The target was a ParB/Sulfiredoxin domain-containing protein.

Target sequence: MTDKNDKNAGSADEPGPVKWKTDPDKHDYPAAANYLSLIASPADAQNLADKLKQAEIEYFKAKDILRASRLHLLAMDNPHVRIDLVKVATGVALSPVLLVRGNIKAGLPAQIADGYHRVCASYHVSENTDIPARVIDL

Starting nanobody, numbered sequentially along the chain: QLQLVESGGGLVQAGGSLRLSCTASGSHSMMGWFRQGPGKEREFVAVISLTMGLTYYVDSVKGRFTISRDNAKNTLYLQMNSLKSEDTAVYYCAAGKNIFTPLSYWGKGTRVTVSS

All structures and effects on binding here are a prediction model's presumably sensible guesses, and none was measured.

The first design made the swaps Y56F+L103Q. The binder's Y56, just past CDR2, had rested on V86 and K87 of a target helix, while L103 in CDR3 had touched target A89 and shared a backbone hydrogen bond with it. The pair was predicted to diminish binding greatly, and the starting nanobody remained the running best. No reliable pose emerged, so the cost could have come from the lost hydroxyl, the newly polar side chain at 103, or both.

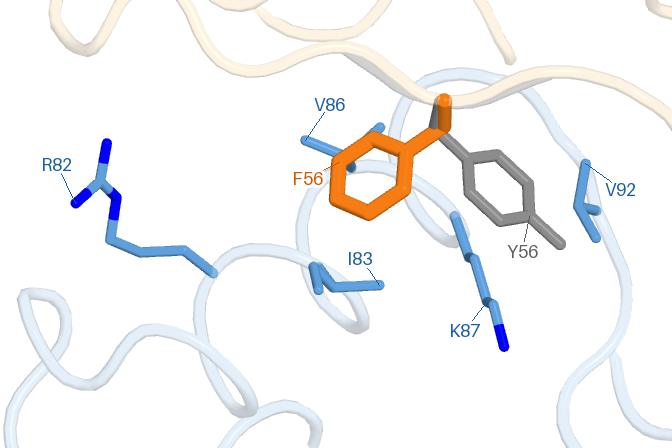
Y56F overlaid on the earlier pose near target R82, V86 and K87, with the old side chain gray, the new one orange and target residues blue. Each close-up shows one of several predicted models, with close polar atoms joined by dashes; only those that persist from model to model count as bonds in the text.

M30T+P102V changed a CDR1 methionine that lay against target A89 and a CDR3 proline that grazed target P17, V88 and A89. This design was far less likely to bind, by the model, and was dropped. Its placement was uncertain. Threonine may have offered too little nonpolar surface, or the proline may have been holding CDR3 in shape.

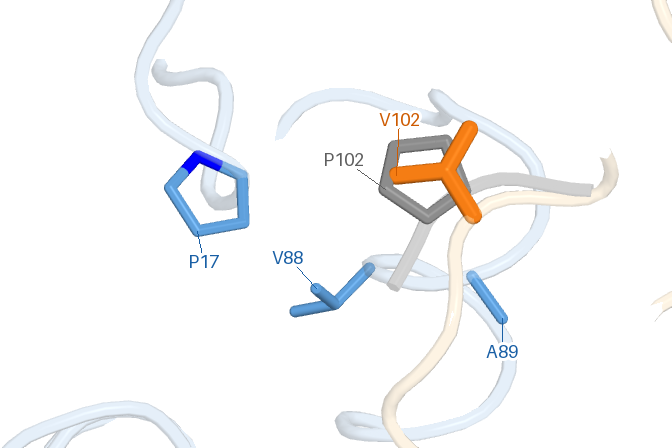
P102V overlaid on the earlier pose, beside target P17, V88 and A89.

F100T+P102N replaced the same lightly touching proline along with the CDR3 ring that covered target M76, H124 and V125. The modelled interface deteriorated, and neither swap was kept. Without a trustworthy pose the two could not be separated, though a loop loosened by losing its proline was one possible cause.

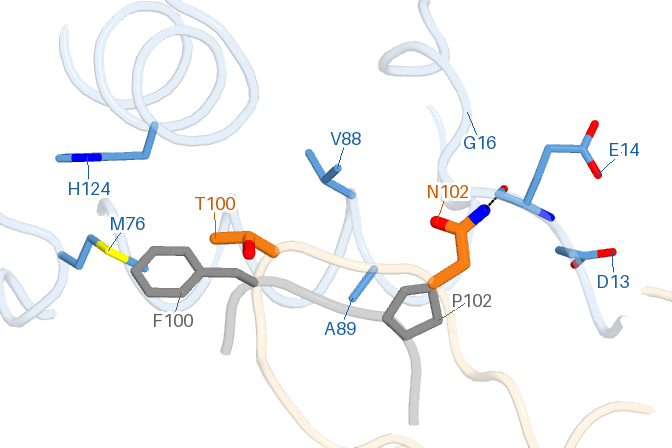
F100T+P102N with target M76, V88, A89 and H124.

In L54M+F100T+P102W, the CDR2 leucine had leaned on target R82 and V86, F100 had covered the patch around target H124, and P102 had sat at the rim. Binding was predicted to diminish sharply, leaving the running best unchanged. The model found no convincing arrangement. Tryptophan would add much bulk while removing proline's backbone restraint, but the other swaps could also have contributed.

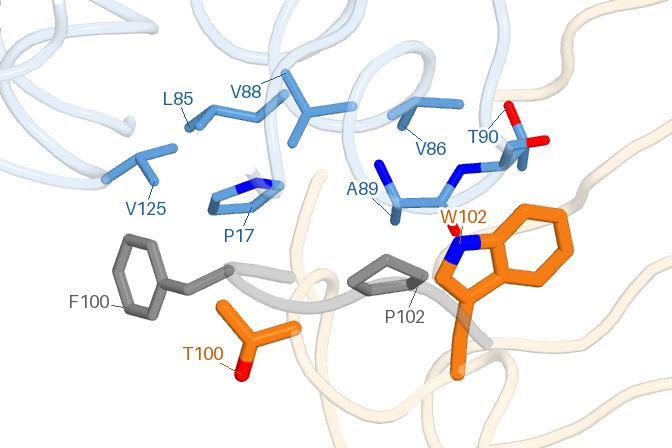
F100T+P102W overlaid on the earlier pose, among target P17, L85, V88, A89 and V125.

V47P+Y56K+I99P altered the binder's V47, which touched target T90, Y56, which lay on target V86 and K87, and I99, which brushed target M76, L85 and A89. By the model, the design was much less likely to bind, and it was set aside. No dependable contacts could be read. Proline might have distorted the strand leading into CDR2, and lysine would have put a positive charge beside target K87.

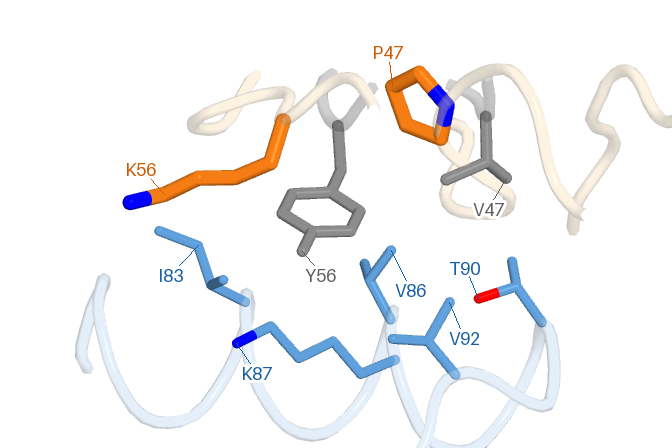
V47P+Y56K overlaid on the earlier pose, near target V86, K87, T90 and V92.

M30V+V47Q changed the binder residues resting on target A89 and T90, respectively, at the end of the helix. The modelled interface deteriorated badly, and both swaps were discarded. The pose was unresolved, but a shorter side chain at 30 and a polar one at 47 plausibly weakened the nonpolar surface facing that helix.

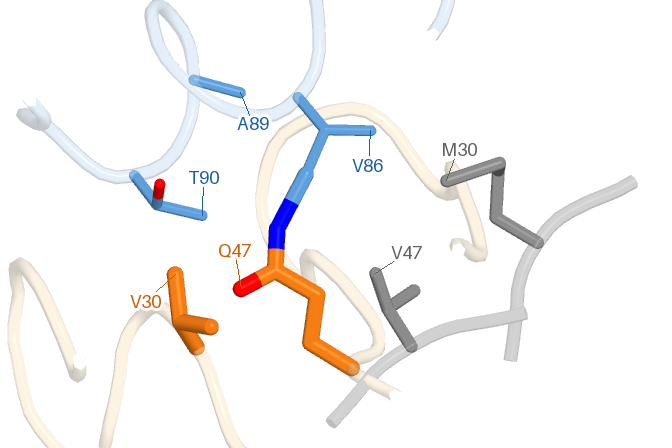
M30V+V47Q with target V86, A89 and T90.

F100N+L103I exchanged the ring on target M76, H124 and V125 and the leucine on target A89. Predicted binding was about the same, so the starting nanobody stayed the running best. In a shifted pose, N100 touched target M76 and H124 and hydrogen-bonded to the H124 backbone. I103 kept the backbone bond to target A89 but lost the packing. Position 100 apparently did not require an aromatic ring.

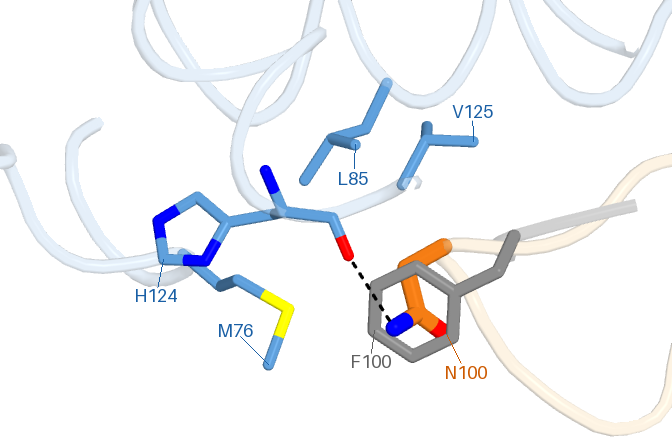
F100N with target M76, L85, H124 and V125.

M52Y+F100E+P102L replaced a CDR2 methionine lying on target R82, the ring by target H124 and the proline near target P17. The swaps were predicted to diminish binding heavily and were not retained. The nanobody could not be placed with confidence. A charge beside the nonpolar target M76 and V125 may have been costly, as may another loss of the proline.

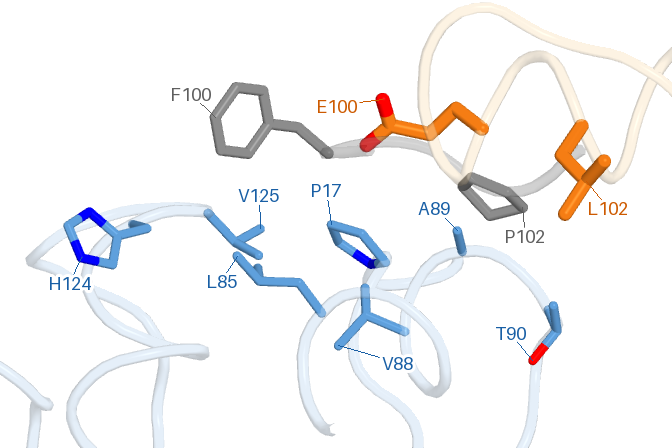
F100E+P102L overlaid on the earlier pose, near target P17, V88, H124 and V125.

Y56Q+P102W removed the tyrosine on target V86 and K87 and the proline that skimmed target P17, V88 and A89. The model made this design far less likely to bind, and it went no further. It had no settled pose. Both positions had featured in earlier setbacks, suggesting that their original residues mattered, although neither had been changed alone.

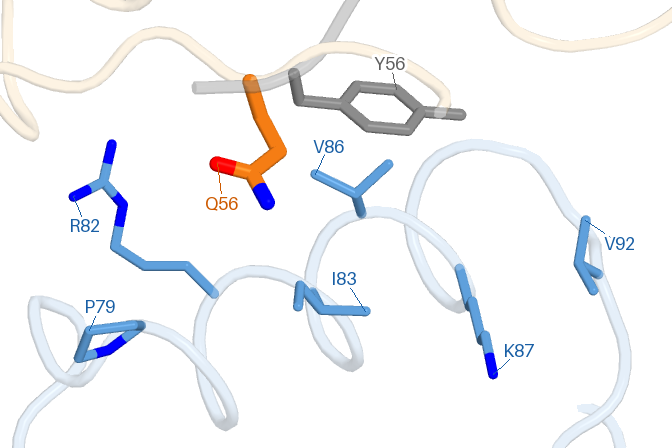
Y56Q with target I83, V86, K87 and V92.

M30G+L54M+Y56F ran along the target helix, where the old side chains had met A89, R82 with V86, and V86 with K87, respectively. The modelled interface deteriorated severely, and the running best stood. There was no reliable pose to explain why. Glycine removed the side chain at 30 altogether, but the two milder swaps had also appeared in poor designs.

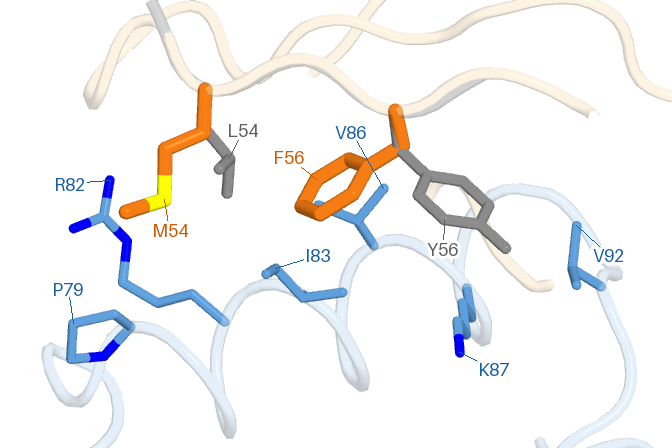
L54M+Y56F overlaid on the earlier pose, along target P79, R82, I83, V86 and K87.

I99Y+T101S changed two CDR3 residues with only glancing contacts, I99 to target M76, L85 and A89, and T101 to target A89. The design was about as likely to bind as before, by the model, and was not adopted. The pose moved and Y99 settled on target M76 and L85, while S101 still only grazed A89. The added packing brought no evident gain.

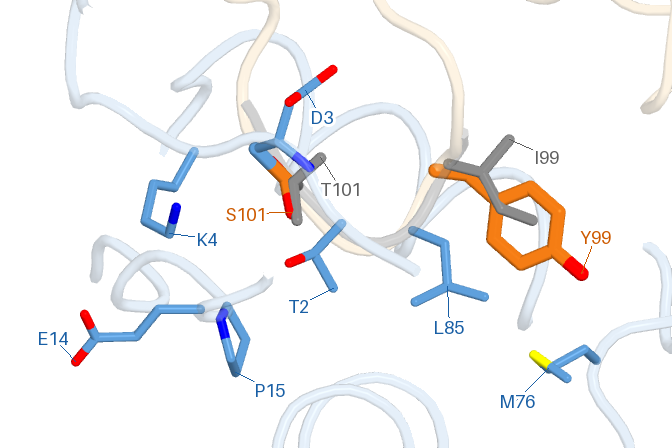
I99Y+T101S near target E14, P15, M76 and L85, with the old binder overlaid on the new pose.

M52L+F100T replaced the methionine on target R82 and the phenylalanine on target M76, H124 and V125. This pair was predicted to boost binding and became the running best. L52 stayed against target R82 and added a hydrogen bond to it from its own backbone. T100 held target H124 and V125, while the binder's I99 took over M76, perhaps because the smaller neighbor left room. Since F100T was acceptable here, its earlier failures more likely reflected the accompanying swaps, which both times included one at P102.

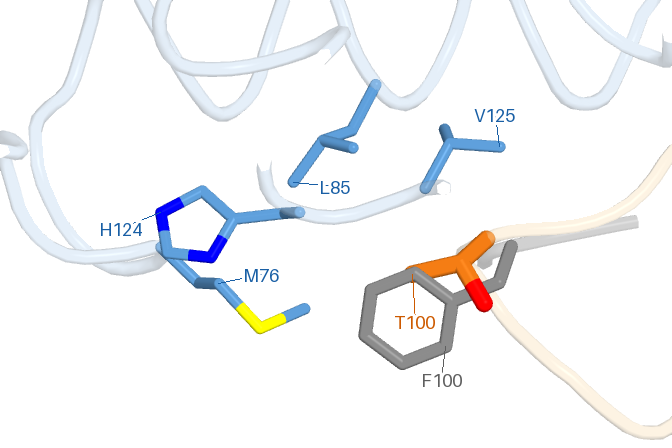
F100T with target M76, L85, H124 and V125.

On that background, S49E+L103M changed a CDR2 serine with no steady target contact and the leucine that touched and backbone-bonded to target A89. The modelled interface improved greatly, and both swaps were carried forward. E49 formed a salt bridge with target R82 and lay against R82 and V86. M103 kept the backbone bond and packed against target T90. As the pose shifted, the binder's T51 hydrogen-bonded to R82, L52 reached P79 but lost its bond to R82, and V47 replaced L54 and Y56 on V86. Pairing the arginine's charge was a likely source of the gain, though E49 was never tested alone.

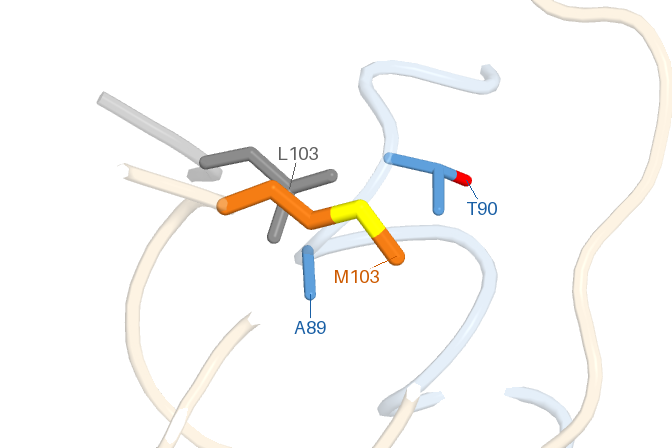
L103M with target A89 and T90.

T51Q+M103Y altered the threonine bonded to target R82 and the methionine at target A89 and T90. Binding was predicted to diminish strongly, so the running best was unchanged. Q51 still bonded to target R82. Y103 touched target A89 and bonded to its backbone, but the backbone-to-backbone link was gone, and the binder's framework residues F34 and F44 lost target T90 and V92, respectively. The bulky ring may have pried this edge apart.

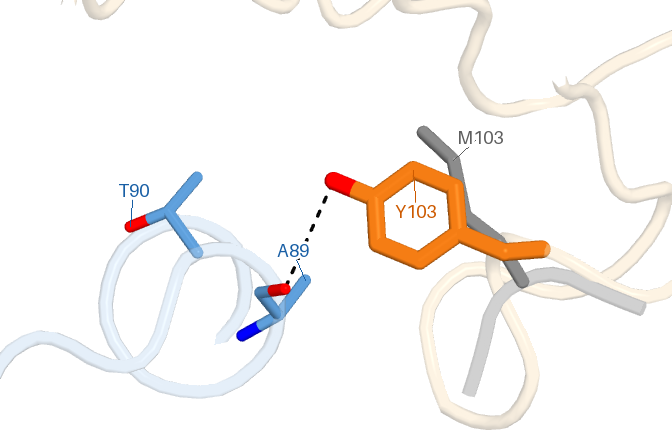
M103Y by target A89 and T90, with the old binder overlaid on the new pose.

M30I+M31I+T101K involved the binder's M30, which rested on target A89, M31, which had no steady contact, and T101, which only brushed A89. The design was more likely to bind, by the model, and took over as the running best. K101 hydrogen-bonded to the backbone of target A12, in a loop, while I31 made no lasting contact. I30 and I99 now met target V86 and T100 pressed on V125, although V47 left V86 and M103 left T90. Lysine's reach and closer nonpolar packing on the helix could each have helped.

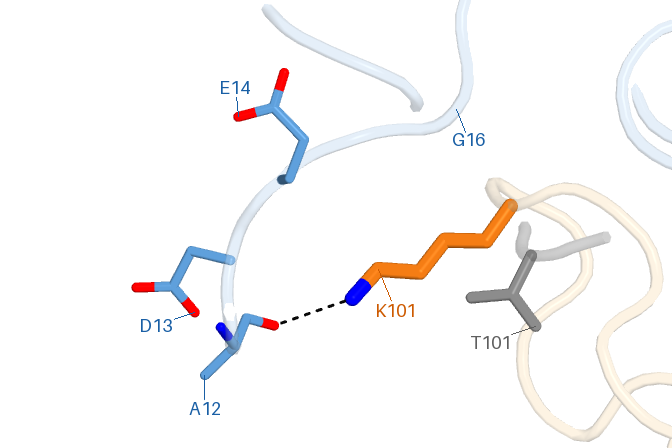
T101K with target A12, D13, E14 and G16.

K101H+M103Y replaced the residues bonded to the backbones of target A12 and A89. The modelled interface deteriorated markedly, and the swaps were dropped. In an altered pose, H101 lay on target D13, E14 and P15 without the A12 bond. Y103 again bonded to target A89 without the backbone-to-backbone link, F34 and F44 again lost target T90 and V92, and I30 left V86. New contacts from the binder's Y56 and P102 did not compensate. The repeated pattern pointed to tyrosine at 103 as a likely problem.

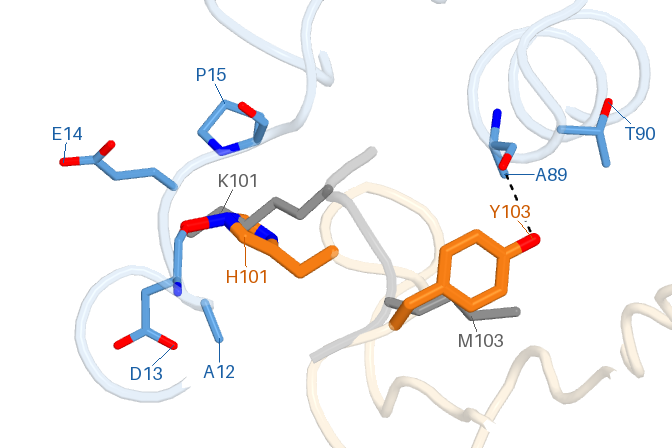
K101H+M103Y near target A12, D13, E14, P15 and A89, with the old binder overlaid on the new pose.

E49V+Y56N changed the glutamate paired with target R82 and the tyrosine that by then lay on target I83, K87 and V92. This design was much less likely to bind, by the model, and was not kept. V49 retained only target V86, and N56 had no steady contact. The pose shifted, and the binder's T51, L52 and I30 lost their holds on R82, P79 and V86, respectively, while T100 gained L85. Losing the salt bridge and the aromatic packing together probably loosened the grip on the helix.

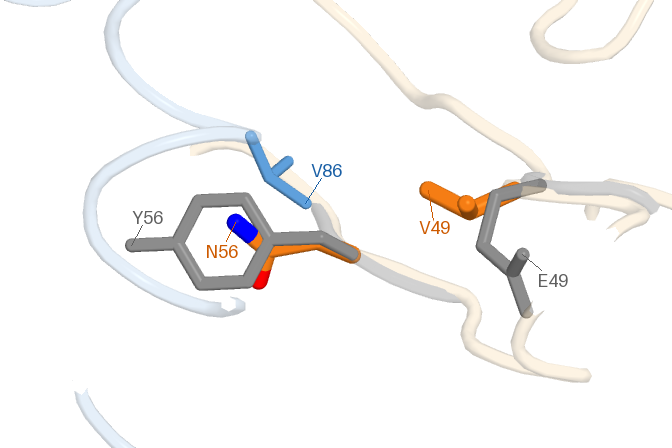
E49V+Y56N near target V86, with the old binder overlaid on the new pose.

The best design overall carried M30I+M31I+S49E+M52L+F100T+T101K+L103M. It had a confidently modelled interface and was predicted to be far more likely to bind than the starting nanobody.

Final sequence: QLQLVESGGGLVQAGGSLRLSCTASGSHSIIGWFRQGPGKEREFVAVIELTLGLTYYVDSVKGRFTISRDNAKNTLYLQMNSLKSEDTAVYYCAAGKNITKPMSYWGKGTRVTVSS

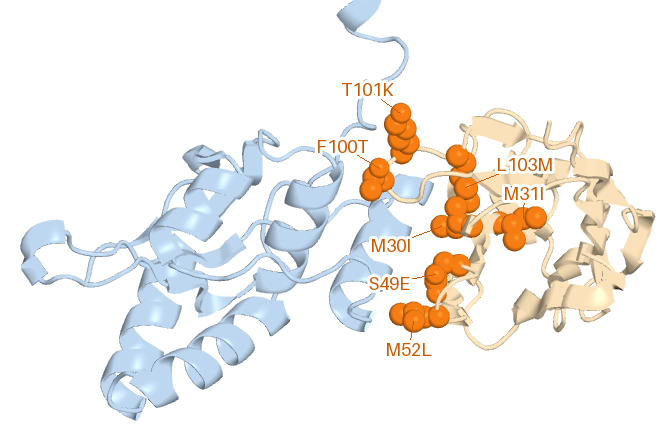
The final complex, with the target pale blue, the binder pale orange and the side chains that differ from the start as orange spheres.

The predictions favored a binder that gripped the target helix from P79 to T90. At one end, target R82 was best met by an acidic side chain at binder position 49 and a hydrogen-bonding threonine at 51, with leucines at 52 and 54 packed around it. Further along, the preferred binder residues were nonpolar or aromatic: I30 and I99 on target V86, Y56 on I83, K87 and V92, and F34, F44 and V47 around T90. In CDR3, the favored arrangement had a small threonine at 100 against target M76, H124 and V125, a long lysine at 101 reaching the A12 backbone, proline at 102, and a nonpolar, nonaromatic residue at 103 that preserved the backbone bond to target A89.

The predictions went against designs that put tyrosine or glutamine at binder position 103, replaced V47, Y56 or P102, shrank residue 30 to valine, threonine or glycine, or gave up the salt bridge to target R82. Every swap came with others, so each of these preferences remained an inference from combinations.